A binder for this DUF937 domain-containing protein from Hyphomicrobiales faces a mixed chemical problem. The site is largely helical and rich in aliphatic side chains, which need covering, but it also carries lysines, glutamates and a polar loop, whose groups need either water or a partner. We start from an 84-residue helical minibinder. Nothing here is measured: effects on binding are judged from computed structures of the complex.

Target sequence: MGLLDGIIGGAIGVEIATLINGYIEKRGGLQNVVADFEKGGYGDKVKSWIGTGPNMPITAEQVQQTLGSDRMKELGNKFGIPMDKVAAQLAEYLPKAIDKVTPEGKLPTDKS

Starting binder sequence: SARWMALFQVALARVMVEEAGVGDAESERDFDRLDAEAEREAEKNRKRGLSLKEIMAIIHILVVNLIKKIVERHERRRRRRRRQ

This is the structural model for those sequences.
């Protein structure tokens, strides 16, 4: 029983953090995730998340289009979360987390 | 990318705490310290040959422990205010 259930609520549980981190790990790093969104046609959005200005939003549908149904299904099955919830959570948190980790407006150069 | 994935895990937790309304200046300092600790742990374990998955699991434990600390501290303050 996690403390997150009492305050952060079920909507932001440890499972969602694990899901997002697992997606990044499976892709081999955040730079590959960024490249996925650029290939999907959302390069302007990704640039806004990395930049120092306001973040452009992305929709759950746009996330789903970018990752593809196989990846979305895999994530949903692994964590017991419906596919539309997976997409919604990525759309909500991924831009904000990327913004937080790029405070100087650039991706780090220390890629392994 | 182990170093960067560690920082990303901390950043995600920071966003989640902020969005839940339990964050404050103290929790921001806690996350700043965790950034440094997570970076050190990721580099140490990368040099020891651990996989990205293994390193991310270690950082996850650190992050969850901090989240628990922040939430418990917030609950204690809320309970004290109610008793006044």
């Amino acid at each position: 029983m996690g403390l997150l259930d009492g305050i952060i609520g079920g909507a932001i549980g440890v499972e969602i953090a694990t899901l997002i981190n697992g997606y990044i790990e499976k892709r081999g790093g955040l730079q590959n995730v960024v490249a996925d969104f650029e290939k999907g046609g959302y390069g302007d959005k990704v640039k806004s998340w990395i930049g120092t200005g306001p973040n452009m939003p992305i929709t759950a549908e746009q996330v789903q289009q970018t990752l593809g149904s196989d990846r979305m299904k895999e994530l949903g099955n692994k964590f017991g979360i419906p596919m539309d919830k997976v997409a919604a959570q990525l759309a909500e948190y991924l831009p904000k987390a990327i913004d937080k980790v790029t405070p100087e407006g650039k991706l780090p150069t220390d890629k392994s | 990318s182990a170093r960067w994935m560690a920082l990303f895990q901390v950043a995600l937790a920071r966003v989640m705490v902020e969005e839940a309304g339990v964050g404050d200046a103290e929790s921001e300092r806690d996350f700043d310290r965790l950034d440094a600790e997570a970076e050190r742990e990721a580099e140490k374990n990368r040099k020891r040959g651990l996989s990205l998955k293994e390193i991310m699991a270690i950082i996850h434990i650190l992050v969850v422990n901090l989240i628990k600390k922040i939430v418990e501290r917030h609950e204690r303050r809320r309970r004290r205010r109610r008793r006044q």

All edits are in the binder. Each step is built on and compared with the reference, the best design up to that point.

## Step 1: A11->K and E72->Y

A11, in helix 1, grazes target A97, K100 and V101, while E72, in helix 3, grazes target L3. The variant carrying A11->K and E72->Y has lower predicted affinity than the reference and is dropped. It yields no reliable pose. A lysine near target K100 might be repelled, but neither edit can be blamed individually.

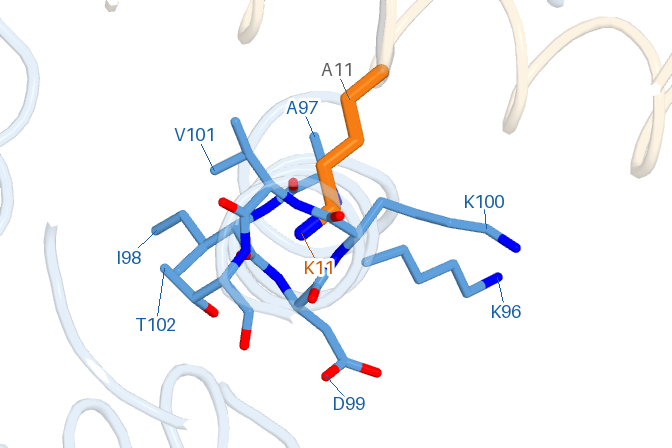
A11->K laid onto the earlier design's pose near target A97, K100 and V101, with the old side chain gray, the new one orange and target residues blue. In every panel, a dashed line is a polar contact in that particular model; only those that persist from model to model count as bonds in the text.

## Step 2: L12->F

L12, in helix 1, rests against target A17, I20, Y93 and A97. Our model estimates that L12->F greatly diminishes binding, so leucine stays. The variant cannot be placed with confidence. A rigid ring may be too large for this hydrophobic space between target helices.

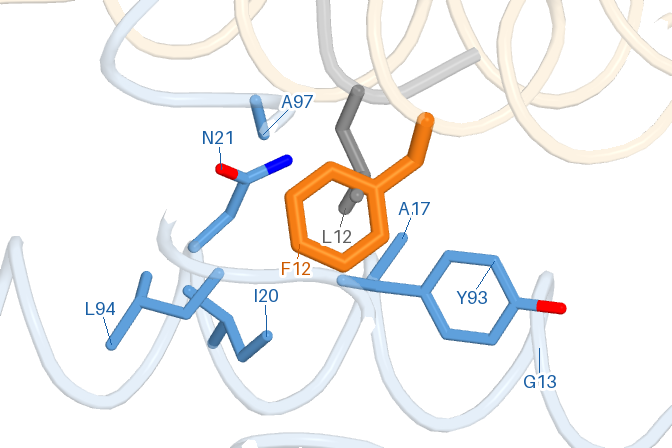
L12->F beside target A17, I20, Y93 and A97.

## Step 3: V15->I

V15, in helix 1, lies against target Y93, K96 and K100. If you make V15->I, predicted binding goes down sharply, and the reference stands. No dependable pose emerges. Isoleucine adds only one carbon, which suggests little spare room between the tyrosine and the lysine stems.

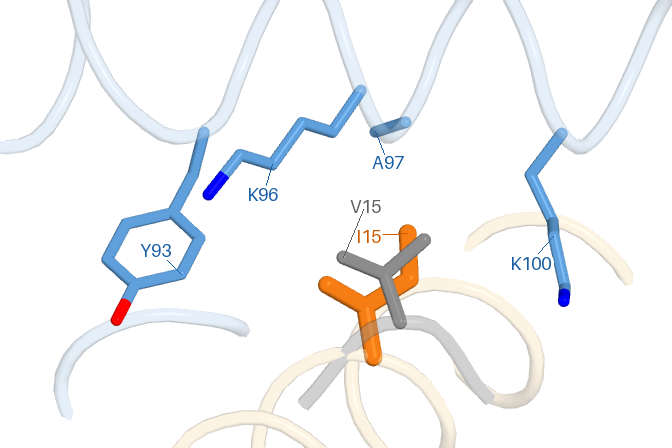
V15->I beside target Y93, K96 and K100.

## Step 4: W4->F

W4, near the start of helix 1, contacts target L30, V101, L107 and P108. Variant W4->F falls far below the reference in predicted affinity and is discarded. Its placement is uncertain. Phenylalanine remains aromatic but lacks tryptophan's N–H, so a polar group may matter beside the target loop, although the reference's contacts do not establish this.

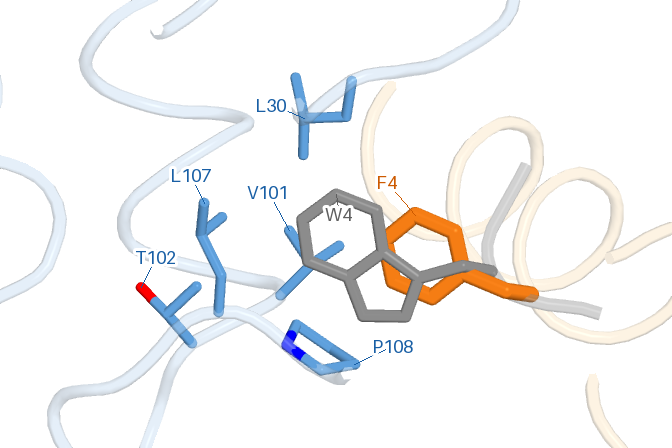
W4->F beside target L30, V101, L107 and P108.

## Step 5: K68->I

K68, in helix 3, has no consistent contact with the target. Our model estimates that K68->I weakens binding severely, and lysine is retained. There is no trustworthy pose, and the contacts do not explain the loss.

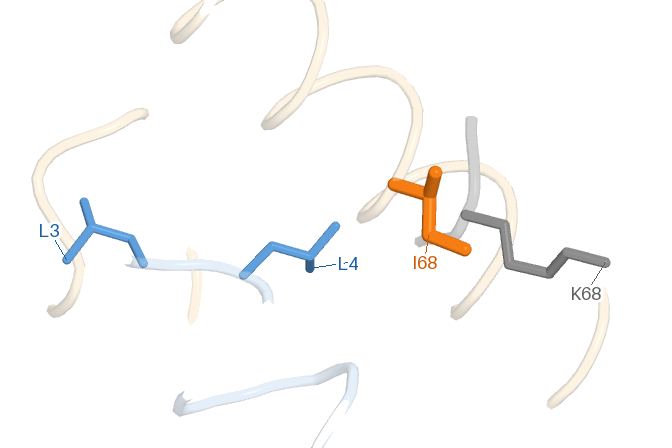
K68->I near target L3 and L4.

## Step 6: M56->L

M56, in helix 3, leans on target N21 and E25. With M56->L, expected binding goes down, so the edit is dropped. The complex is poorly defined. Slender, flexible methionine may settle against these polar side chains more easily than branched leucine.

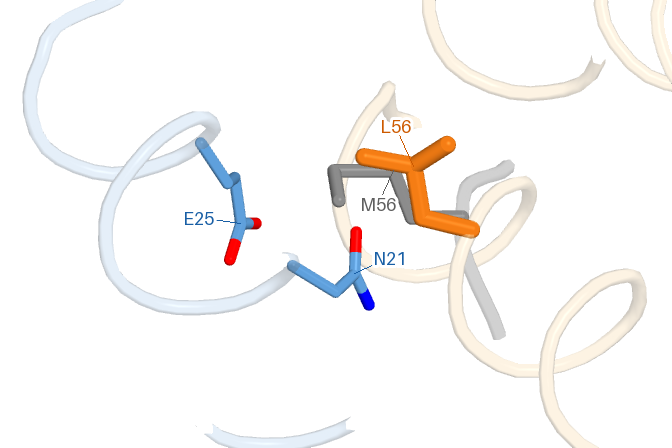
M56->L beside target N21 and E25.

## Step 7: E19->D

E19, in helix 1, forms a salt bridge with target K96 but sits near the like charge of target E92. Variant E19->D increases predicted affinity and becomes the reference.

Aspartate keeps both charge interactions and now also lies against target Y93. Elsewhere, binder I67 meets target I12, while binder W4 loses target V101. The shorter side chain probably fits closer to the tyrosine without sacrificing the salt bridge.

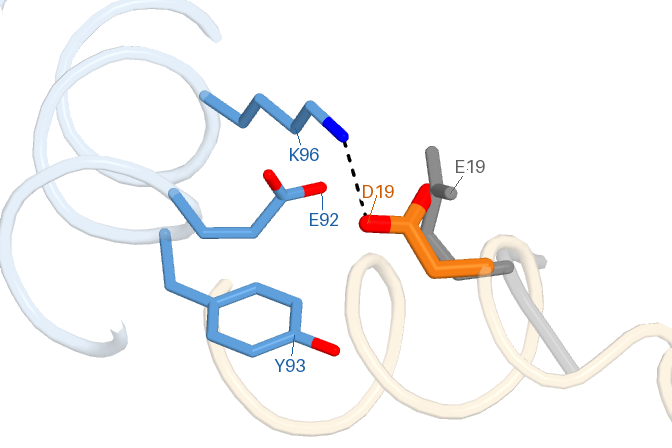
E19->D beside target E92, Y93 and K96.

## Step 8: M16->F

M16, in helix 1, nestles against target I16, A17 and Y93. Our model estimates that M16->F cuts binding heavily, and methionine stays. No convincing pose is found. The ring may be unable to follow a contour that a flexible chain can fit.

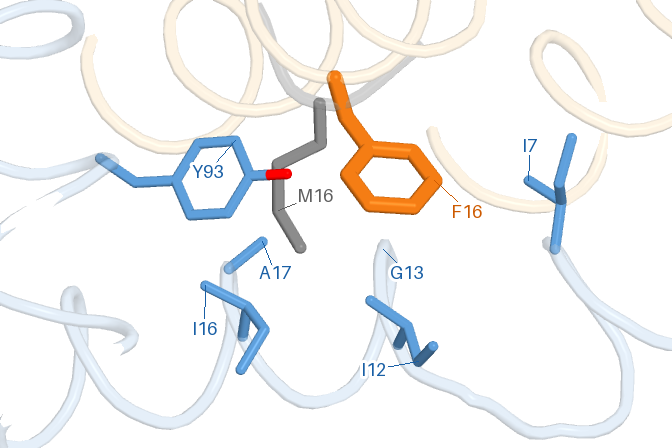
M16->F beside target I16, A17 and Y93.

## Step 9: V17->T

V17, in helix 1, only brushes target I12. If you make V17->T, predicted binding stays about level, and the reference is kept. Threonine has no lasting target contact, though binder W4 regains target V101. This position seems peripheral enough to accept a polar group of similar size.

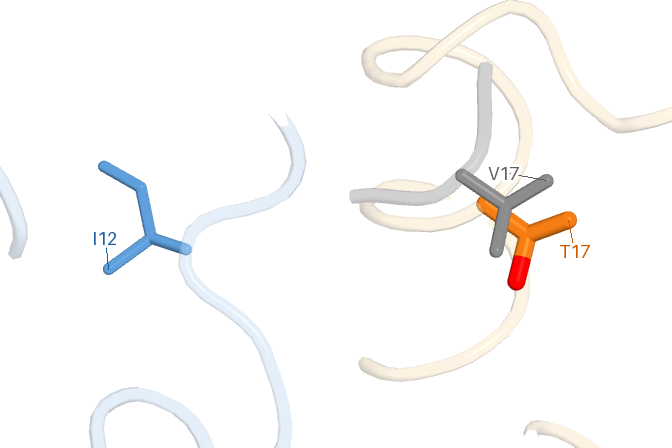
V17->T near target I12.

## Step 10: A20->F

A20, in helix 1, touches target A11. Variant A20->F has much lower predicted affinity than the reference and is set aside. Its binding mode is unresolved. The binder probably runs too close to this glycine-rich stretch of the target to admit a ring.

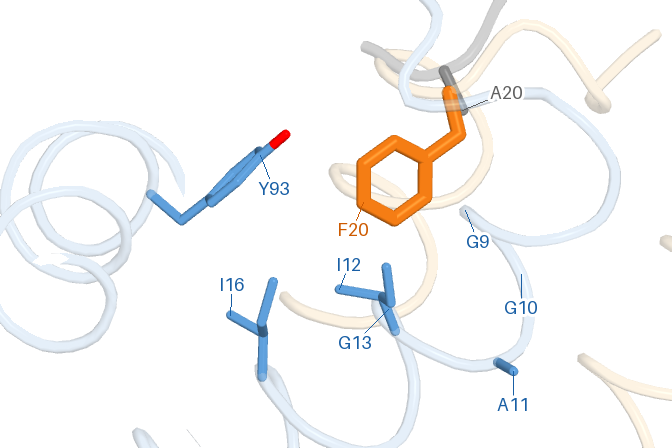
A20->F beside target G10, A11, I12 and G13.

## Step 11: M16->A

Binder M16 still contacts target I16, A17 and Y93. Our model estimates that M16->A greatly reduces binding, so the reference is unchanged. The pose is unreliable. Alanine probably leaves a cavity, and together with the phenylalanine result this suggests a need for both reach and flexibility.

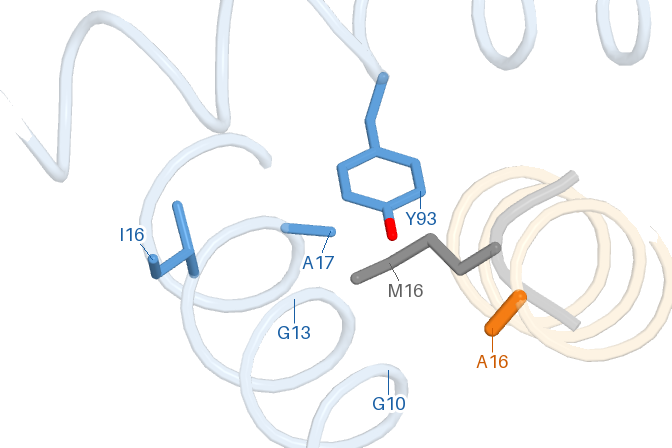
M16->A beside target I16, A17 and Y93.

## Step 12: K53->H and V64->F

In helix 3, K53 skims target E25 and V64 skims target V14. If you make K53->H and V64->F together, predicted binding goes up, and both edits pass into the reference.

H53 lies against target E25 and hydrogen-bonds to it, while F64 covers target V14. In helix 1, W4 gains target V101 and L107, and A11 gains target V101. A polar ring plausibly suits the glutamate and a larger hydrophobe the valine, but the credit cannot be divided between them.

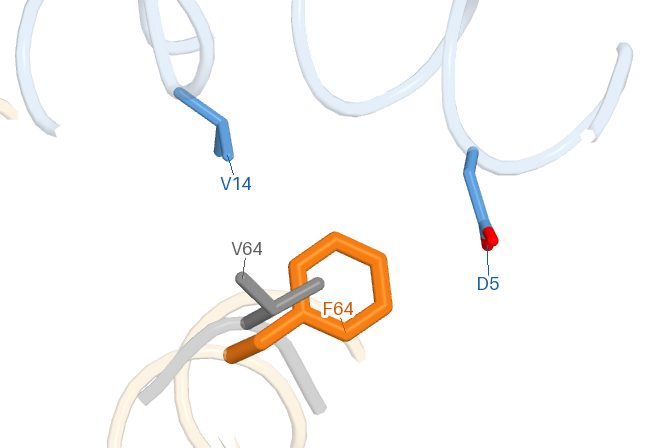
V64->F near target D5 and V14.

## Step 13: A2->H

A2, at the binder's N-terminal end, makes glancing contact with target S112. Variant A2->H shows a large decrease in predicted affinity and is not kept. No secure pose results, and so light a contact does not account for the drop.

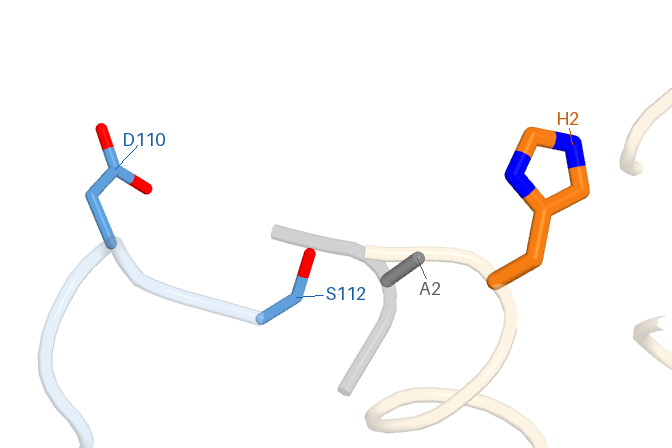
A2->H near target D110 and S112.

## Step 14: V15->Q

Binder V15 remains against target Y93, K96 and K100. Our model estimates that V15->Q sharply diminishes binding, so valine stays. The variant has no well-supported placement. Glutamine is polar and isoleucine is not, yet both are larger than valine, so crowding is the simplest shared explanation.

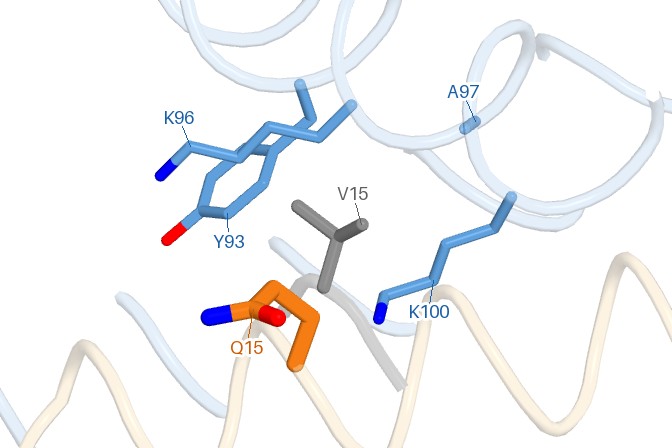
V15->Q beside target Y93, K96 and K100.

## Step 15: D19->F

In the current reference, binder D19 rests on target Y93 and hydrogen-bonds to it, with target E92 nearby. With D19->F, expected binding goes down steeply, and aspartate is retained. The pose is uncertain. Phenylalanine removes the like-charge pairing, but probably costs more by adding bulk and giving up polar interactions with target Y93 and K96.

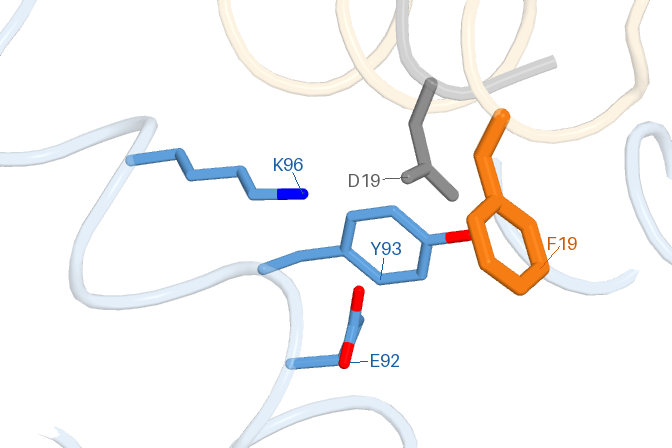
D19->F beside target E92, Y93 and K96.

## Step 16: L12->F

Binder L12 still meets target A17, I20, Y93 and A97, now in a reference carrying D19, H53 and F64. Variant L12->F falls far short of it in predicted affinity and is discarded. Again there is no reliable pose. The repeat supports a local limit on size or shape that the intervening edits have not relieved.

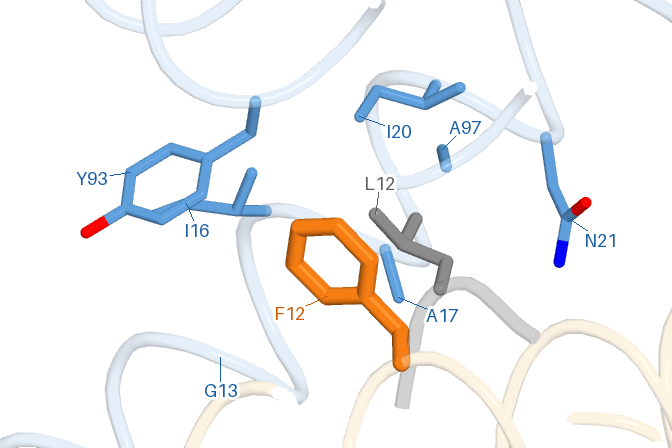
L12->F beside target A17, I20, Y93 and A97.

## Step 17: F64->L

F64, in helix 3, covers target V14. Our model estimates that F64->L leaves binding essentially unchanged, so the reference keeps phenylalanine. Leucine makes the same contact, suggesting that a hydrophobe of sufficient reach serves here, aromatic or not.

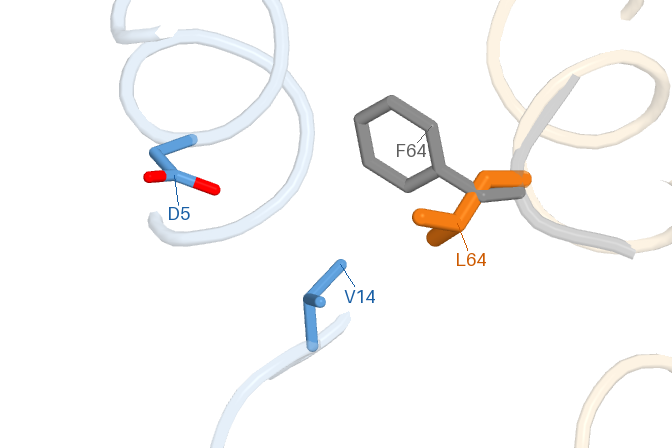
F64->L near target D5 and V14.

## Step 18: W4->Q

Binder W4 now contacts target L30, V101, T102, L107 and P108, and hydrogen-bonds to the backbone of P108. If you make W4->Q, predicted binding goes up, and the variant becomes the reference.

Glutamine stays against target L30 and P108, hydrogen-bonds to both their backbones, and forms another hydrogen bond with target Q31. Binder L7 gains target P108, and binder R3 settles against target K111 despite their like charges. Glutamine and tryptophan can both donate hydrogen bonds, whereas phenylalanine cannot, so polar pairing appears to matter more here than bulk.

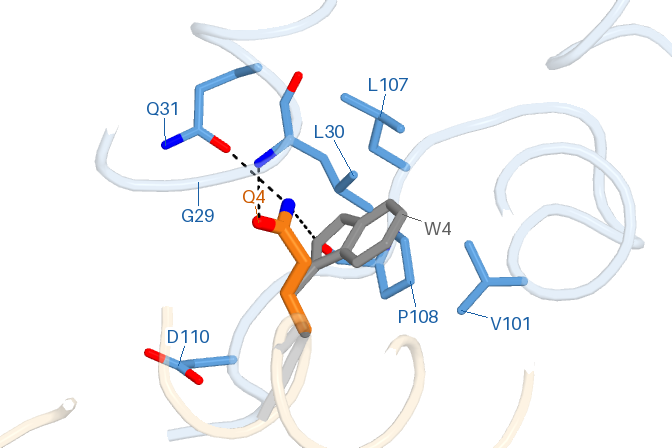
W4->Q beside target L30, Q31 and P108.

## What the target asks of a binder

The best design overall carries W4->Q, E19->D, K53->H and V64->F. It is predicted to bind far better than the starting design, with a confidently modelled interface.

Final binder sequence: SARQMALFQVALARVMVEDAGVGDAESERDFDRLDAEAEREAEKNRKRGLSLHEIMAIIHILVFNLIKKIVERHERRRRRRRRQ

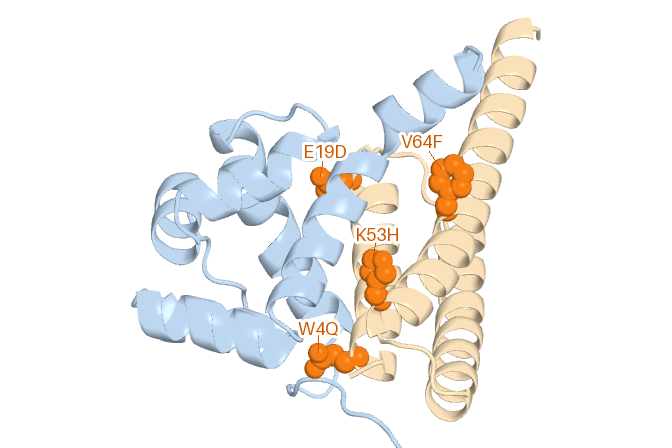
The whole final complex, with the target pale blue, the binder pale orange and side chains that differ from the start as orange spheres.

The predictions favor a closely fitted hydrophobic face on binder helix 1. Leucine at 12, valine at 15 and methionine at 16 surround target Y93, and every replacement tried there is heavily penalized. Binder F8, never edited, extends this face over target I20, I24, L30, A97 and V101.

At the edges, the predictions favor polar partners. Binder position 4 does best with glutamine, which reaches the target backbone, and position 19 with a short acid that engages target Y93 and K96. The unedited binder E18 and E39 form salt bridges with target K100 and K111, respectively.

On helix 3, methionine is preferred to leucine at 56, and either phenylalanine or leucine serves at 64. Histidine at 53 pairs with target E25, although its benefit is seen only together with V64->F.

The predictions argue against phenylalanine at binder positions 4, 12, 16, 19 and 20, against enlarging 15, and against trimming 16 to alanine. They also disfavor A2->H, K68->I and the combination of A11->K with E72->Y, so a position with little apparent contact is not necessarily free to change.